# Changing a minibinder against a Bacteroidota periplasmic binding fold protein

The target is a type 1 periplasmic binding fold superfamily protein from Bacteroidota.

Target sequence: MKTENTILKNIKKASLIALSSIALISCSDDDDAPEAINDEEVITTVIIELTPQAGGTAVTLMSKDDDGTNGPNAPVVTVENLAANTTYNGTITLLNETESPAEDITLEVEEEDDEHQFFYTVSGAISGTEYTDIDEDGNPVGITFTLSTGDAGAATLGVTLRHEPKKPNDGTTADAGGATDVEQTFSFDVE

Starting binder: QSSLSASLLSSSGSLSSKDRKYIRKMNALKRFLYIRLMKRIRKMIKLLEARLAKTKDKKEKKKITKKIAKYQKMLEKVRKKLQKYVSQ

This is the structural model for those sequences.
């Protein structure tokens, strides 16, 4: 379709002009032999924020890899406990903090929404999760979800991001296939 | 739920009233998500442009400029996806 949204057309034109000006000023090198700088995104940080639907303080689950991991350093994981018998609105954010400013990798996942899906697995005092977002084909993505707790007790929440899964699928990684981009499990208490 | 895409829906005139209502709801959700996504991409571009203006190192400038171009391309892709839902 040749038609473009007229409102967005002005934004595209302005961005192109600004980029061209900056590139000309800053481009004193020839075309550097392109370093094989990989455009693959490095994911150092996984943040899940859970906000009670009834209101109250958000709870954060975070995993952060050591920036200088040339060896087998485990990520630093911080968790907060959840309230029993509570439904939370969940949001996941993926960051590359090796860059300054940090890059929000979640933007790329959302732009390629039909090629990505988050899979949530639970144990213990979590009664379940539900997807609340969709991709361009109407299938789940998992940037946002709900999470419900039961009675107090220990719990885990696992998250796996798959690239190029079969969509639609039955909500499991076994059915979905694809390649794993991220895998992290959080252990905490429901109280 | 079956994947009733916006393009498929625009070509079908025989869908039930319930199906059309579901499709309108899904299209409205996608518009909201893409508009929100575009706002977030624009914020990232602004942060990178501000960083570029403060940067003197030639190699770092080139790296930031490449990132800006990446996000501008991403913004254009999302804009095109959004237009599919606006024209309905």
């Amino acid at each position: 379709m040749k038609t473009e949204n007229t409102i967005l057309k002005n934004i595209k034109k302005a961005s192109l002009i600004a980029l061209s000006s900056i590139a000309l000023i800053s481009c004193s090198d020839d075309d550097d032999a392109p370093e094989a700088i990989n455009d693959e995104e490095v994911i150092t940080t996984v943040i899940i924020e859970l906000t009670p639907q009834a209101g109250g303080t958000a709870v954060t689950l975070m995993s952060k890899d050591d920036d200088g991991t040339n060896g087998p350093n485990a990520p630093v994981v911080t968790v907060e406990n959840l309230a029993a018998n509570t439904t939370y609105n969940g949001t996941i954010t993926l960051l590359n903090e090796t860059e300054s400013p940090a890059e929000d990798i979640t933007l790329e996942v959302e732009e390629e929404d039909d090629e990505h899906q988050f899979f949530y697995t639970v144990s213990g005092a979590i009664s379940g999760t539900e997807y609340t977002d969709i991709d361009e084909d109407g299938n789940p993505v998992g940037i946002t979800f709900t999470l419900s707790t039961g009675d107090a007790g220990a719990a885990t929440l696992g998250v796996t991001l798959r690239h190029e899964p079969k969509k639609p699928n039955d909500g499991t990684t076994a059915d979905a296939g694809g390649a794993t981009d991220v895998e992290q499990t959080f252990s905490f208490d429901v109280e | 739920q079956s994947s009733l895409s916006a393009s498929l829906l625009s070509s079908s005139g025989s869908l039930s009233s319930k199906d059309r209502k579901y499709i309108r709801k899904m299209n409205a959700l996608k518009r909201f998500l893409y508009i929100r996504l575009m706002k977030r991409i624009r914020k990232m571009i602004k942060l990178l442009e501000a960083r570029l203006a403060k940067t003197k190192d030639k190699k770092e400038k080139k790296k930031i400029t490449k990132k800006i171009a990446k996000y501008q391309k991403m913004l254009e892709k999302v804009r095109k996806k959004l237009q599919k839902y606006v024209s309905q």

All structures and effects described here are unverified predictions from a structural model, not measurements.

## Helices 2 and 3 opposite the target's E110 to D113

The first mutant changes the starting binder, our initial incumbent, by L37R, R40Y and K77R. In helix 2, L37 packs against target L107, E110 and E111, while R40 touches L107 and forms salt bridges with D104 and E110. K77, in helix 3, rests on target E111. The predicted consequence is greatly weakened binding, with no reliable pose. Losing a hydrophobic contact and two salt bridges could explain this, but the changes cannot be separated.

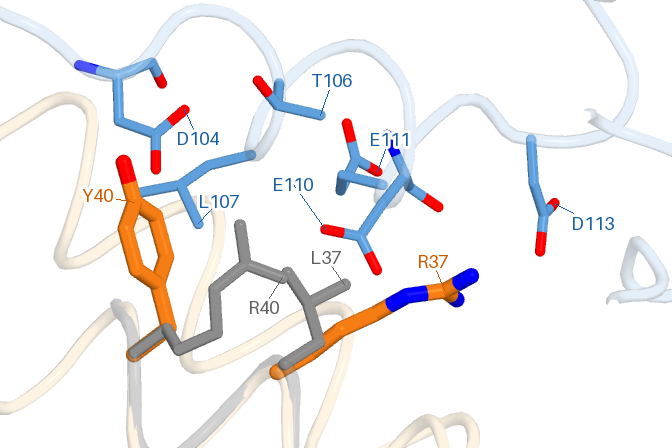
L37R and R40Y on the earlier pose near target D104, L107 and E110, with old side chains gray, new ones orange and target residues blue. Only one of the repeated predictions is pictured each time, with dashes for its possible hydrogen bonds; the text goes by what most predictions agree on, which may be fewer bonds.

K30F replaces a helix 2 lysine that pairs with target D113, hydrogen-bonds to the I134 backbone and lies along I134, D135 and E136. Against the incumbent, its predicted binding is judged far worse. The model cannot place it confidently; a rigid ring may fit poorly where a flexible chain lay.

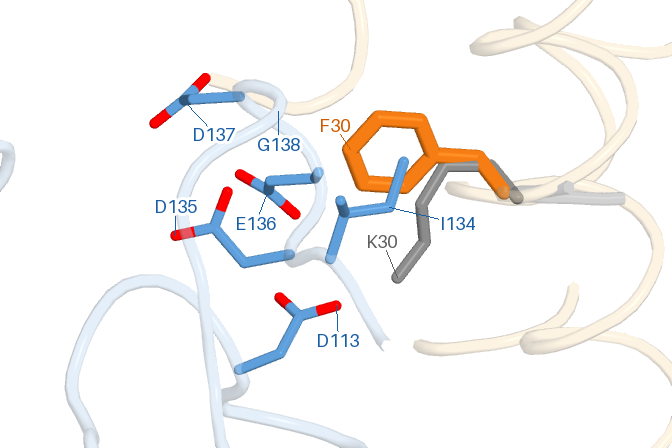
K30F on the earlier pose, beside target D113 and I134 to G138.

Next come K30L, Y34A and K59A. K30 and its helix 2 neighbour Y34 both bond to target D113, while K59 in helix 3 has no stable partner. The trio seems to hurt predicted binding badly and yields no dependable pose. Removing both links to D113 at once is one possible cause.

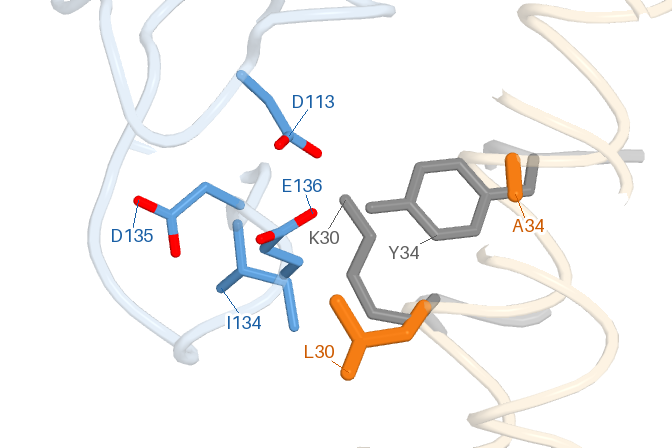
K30L and Y34A on the earlier pose, near target D113 and I134 to E136.

R79K alters a helix 3 residue with no lasting target contact. The expected consequence is preserved binding, and the incumbent stays. The pose moves, but the lysine finds no steady partner either, which probably explains the tolerance.

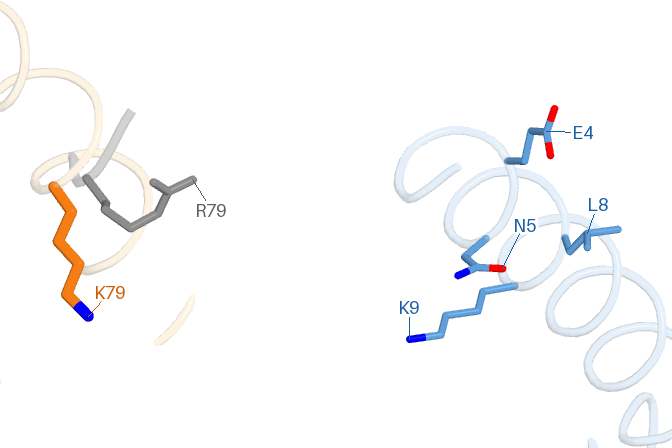
R79K with target E4, N5, L8 and K9.

K30E, E49T and L52F all lie in helix 2, where only K30 of the three steadily touches the target, at D113 and the I134 loop. This mutant's computed binding is judged far worse, and its placement is uncertain. A glutamate would plausibly be repelled by target D113, D135 and E136, though the other changes may contribute.

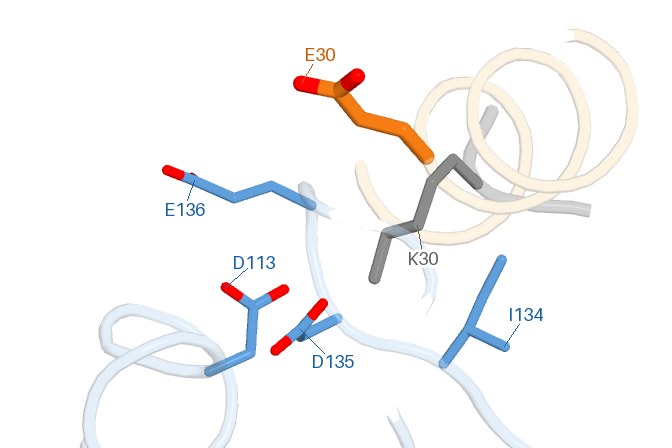
K30E on the earlier pose, facing target D113, I134, D135 and E136.

## The contacts from target E99 to E111

S14N, R51H and M74L arrive together. S14 sits in a loop without steady contacts, R51 in helix 2 hydrogen-bonds to target S100 and packs against S100 and P101, and M74 in helix 3 covers target L107, E108 and E111. The combination seems to help predicted binding, and it becomes the incumbent.

N14 remains unengaged, H51 keeps the packing and bonds to the S100 backbone, and L74 touches the same three residues. As the pose shifts, binder M44 gains contact with target E103 and L107. Binder K30 gives up D113, D135 and its bond to I134, bonding instead to the E136 backbone. Better packing around L107 may be the benefit, but no single change can take the credit.

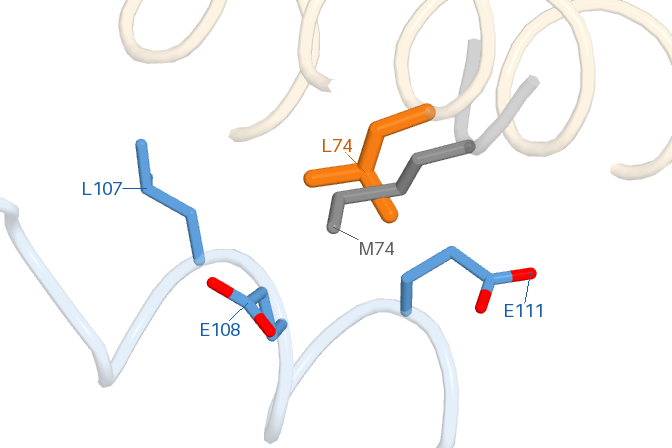
M74L against target L107, E108 and E111.

The next mutant carries H51W, T65S and L74W. H51 meets target S100 and P101, L74 covers L107, E108 and E111, and T65 in helix 3 has no regular partner. The predicted consequence is sharply weakened binding. No convincing pose emerges, perhaps because one or both tryptophans are too bulky.

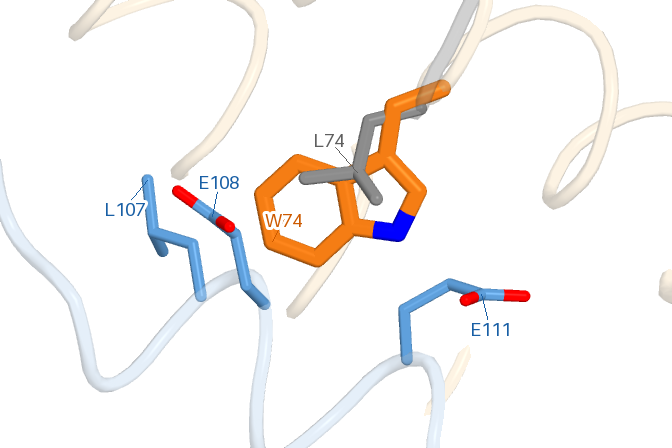
L74W on the earlier pose, with target L107, E108 and E111.

K67N, K70R and K77Y replace three helix 3 lysines. K67 forms salt bridges with target E99 and E103, K70 with E103 and E108, and K77 leans on E111. Modelled binding is judged far worse than the incumbent's, without a trustworthy pose. Removing two positive charges opposite so many glutamates is a likely cost, although the arginine's role is unknown.

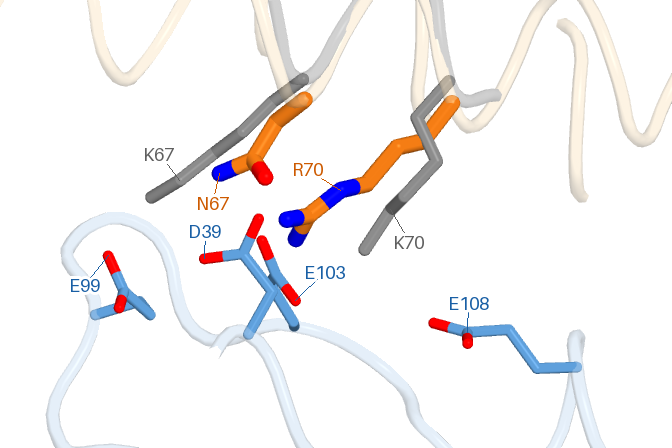
K70R and K67N on the earlier pose, near target E99, E103 and E108.

L33A, K66E and K77N follow. L33 in helix 2 packs against target D133, K77 touches E111, and K66 in helix 3 makes no consistent contact. The set seems very harmful to predicted binding, leaving the pose unresolved. It shortens two contacting side chains and makes the binder less positive toward an acidic target; either could matter.

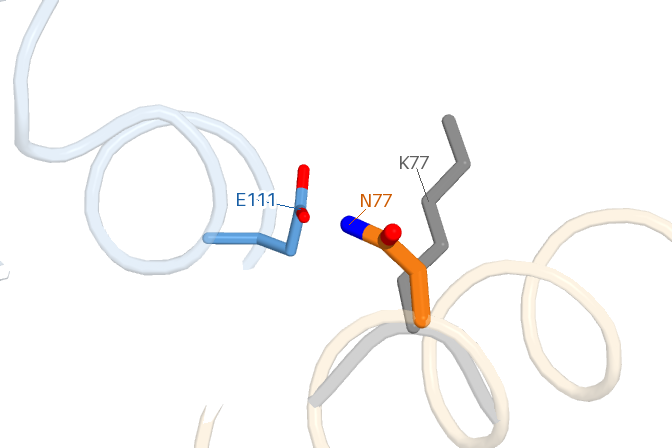
K77N on the earlier pose, beside target E111.

## Helix 2 against the target's I134 loop and L107

Now consider S2P, K30M and K43A. S2 in helix 1 grazes target N139, and K43 in helix 2 lacks a steady partner. K30 currently packs against target I134 and E136 and bonds to the E136 backbone. The predicted consequence is preserved binding, so the incumbent remains.

In a shifted pose, P2 brushes target D137, A43 stays unengaged and M30 lies along I134, D135 and E136. Methionine resembles lysine's flexible stem, suggesting that packing can suffice here without the charge.

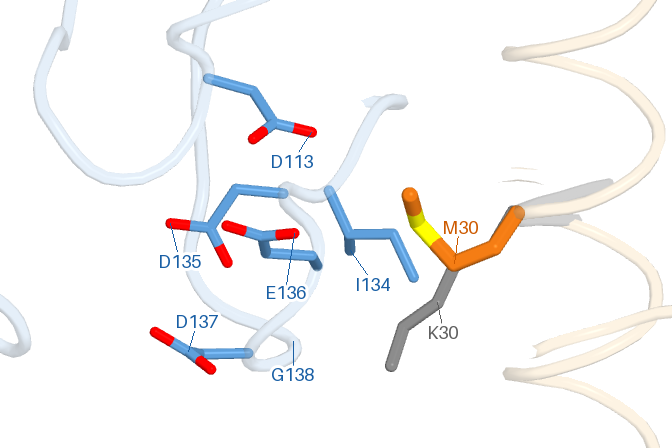
K30M with target D113 and I134 to G138.

L37E, alone, replaces the leucine lying against target L107, E110 and E111. Its predicted binding is judged far worse, and the model finds no firm placement. The change probably both spoils hydrophobic packing and pushes a negative charge toward two glutamates.

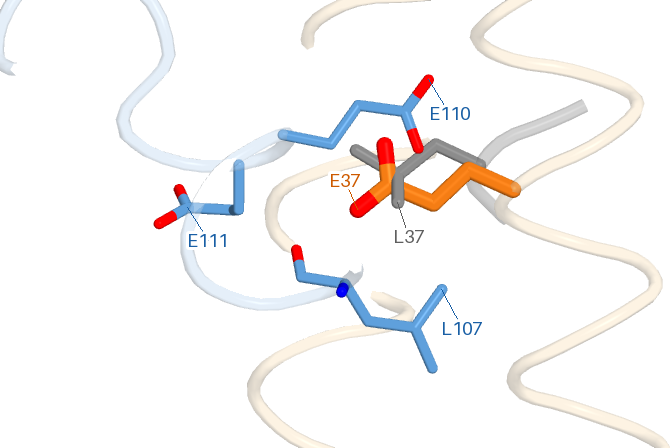
L37E among target L107, E110 and E111.

L29F enlarges a helix 2 residue that touches target I134. It seems to hurt modelled binding severely. F29 still reaches I134, but the pose moves and three neighbours lose contacts: K30 with target I134, L33 with D133 and Y34 with D113. The ring may be levering the helix out of position.

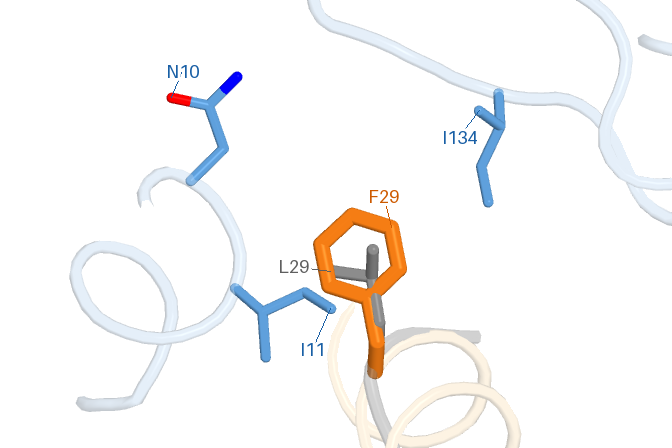
L29F near target I134, N10 and I11, with the old binder laid onto the new pose.

K30L is now tested alone, replacing the lysine that contacts target I134 and E136. The expected consequence is greatly weakened binding, with no credible pose. Since the mutant with uncharged M30 held up, lost charge is an incomplete explanation. Branched leucine may fit this particular arrangement less well.

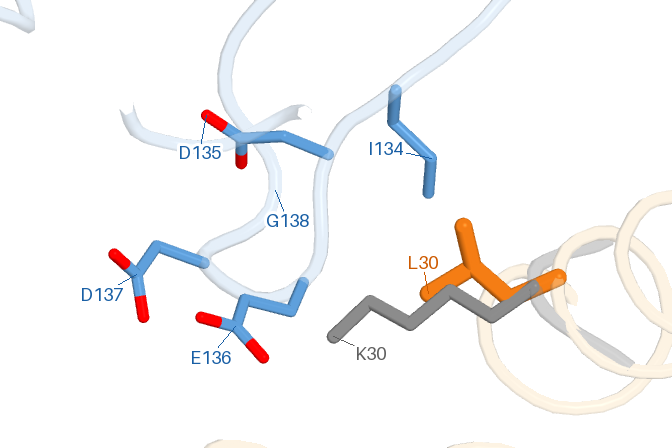
K30L on the earlier pose, alongside target I134 to G138.

## Helix 3 at the target's E111

K61R, T65I and K77R all fall in helix 3. K77 rests on target E111, while the other two have no persistent contacts. Predicted binding is judged equivalent, and the incumbent stays. R61 and I65 remain unengaged. R77 adds a salt bridge to E111, but the pose shifts and binder K81 loses one with target D113, so the two may cancel.

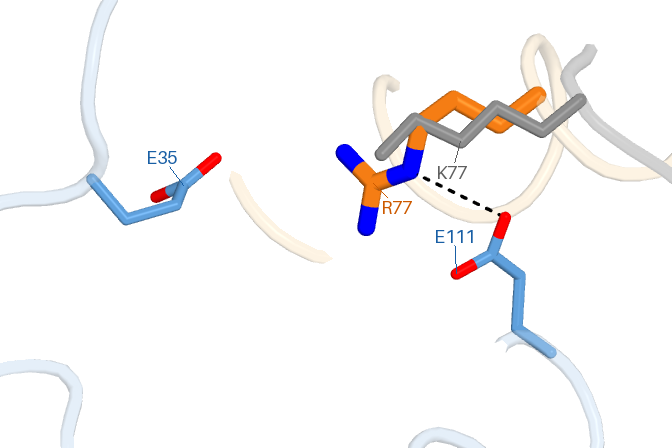
K77R with target E111 and E35.

## Helix 2 from the target's D133 to P101

L33Q swaps the leucine against target D133 for a polar residue of similar size. It seems to help predicted binding, and this mutant becomes the incumbent. Q33 keeps the D133 contact and adds a hydrogen bond to the target's I134 backbone, which leucine's side chain cannot make. That bond plausibly anchors the helix to the loop.

The pose also adjusts. Binder K30 regains its D113 salt bridge, I134 backbone bond and D135 contact while releasing the E136 backbone. Binder Y34 and K81 lose their bonds to D113.

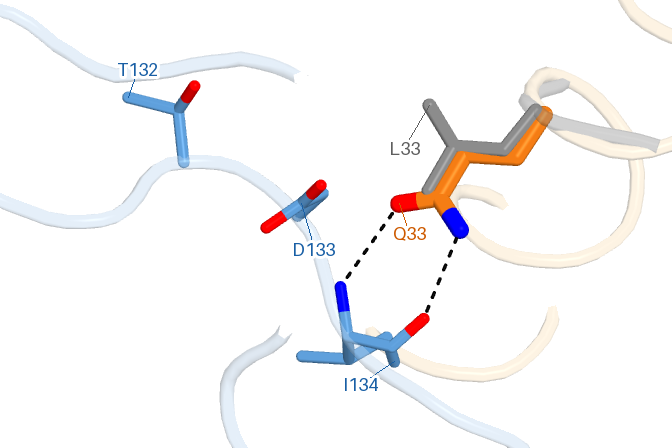
L33Q near target T132, D133 and I134, with the old binder laid onto the new pose.

K30L is tried on this new background, where the lysine bonds to target D113 and I134 and lies along I134 to E136. The predicted consequence is preserved binding, and the incumbent keeps its place. L30 retains the packing, binder Y34 and K81 reconnect with D113, and binder Y85 bonds to target E136.

The same change was very costly with L33 present. Q33's own hold on the loop may make the lysine dispensable, a reminder that a change's effect depends on its neighbours.

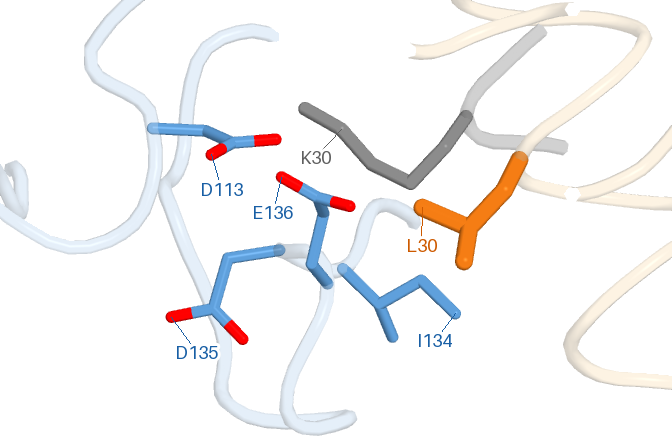
K30L with target D113, I134, D135 and E136.

L47A trims a helix 2 residue that only skims target P101. Computed binding is judged equivalent, so the change is not kept. The pose moves and alanine also skims P101, suggesting that the leucine contributes little.

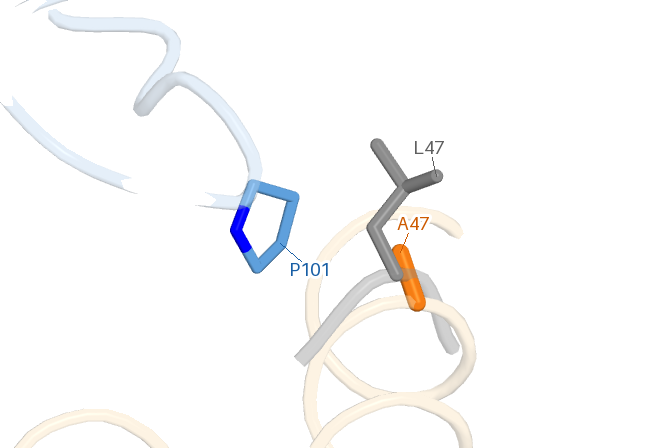
L47A beside target P101, with the old binder laid onto the new pose.

## The resulting interface

The best design carries S14N, L33Q, R51H and M74L. It has a confidently modelled interface and is predicted to bind better than the start.

Final binder: QSSLSASLLSSSGNLSSKDRKYIRKMNALKRFQYIRLMKRIRKMIKLLEAHLAKTKDKKEKKKITKKIAKYQKLLEKVRKKLQKYVSQ

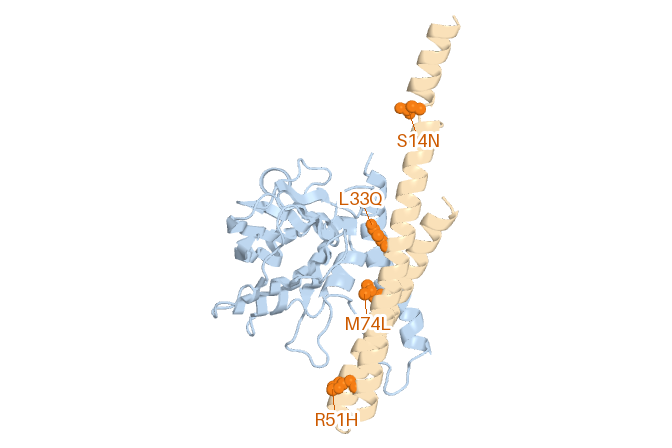
The final complex, with the target pale blue, the binder pale orange and side chains that differ from the start as orange spheres.

The predictions favor a binder with hydrophobic contacts flanked by positive charges. Binder L37, I41, M44, Y71 and L74 gather around target L107, while M26 and L29 meet I134, and L48 and H51 meet P101. Binder R40, K67, K70 and K81 pair with the surrounding acidic residues, and position 77 accepts lysine or arginine beside E111. Many of these contacts are never tested individually.

At the target's D133 to E136 loop, the model prefers glutamine at binder position 33 for its backbone hydrogen bond. Position 30 suits a long, flexible lysine or methionine, with leucine tolerated only alongside Q33.

The predictions argue against phenylalanine at 29 or 30 and glutamate at 37. Less certainly, because these come from combined changes, they also disfavor glutamate at 30, tryptophans at 51 and 74, and stripping positive charge from the face that meets this acidic target.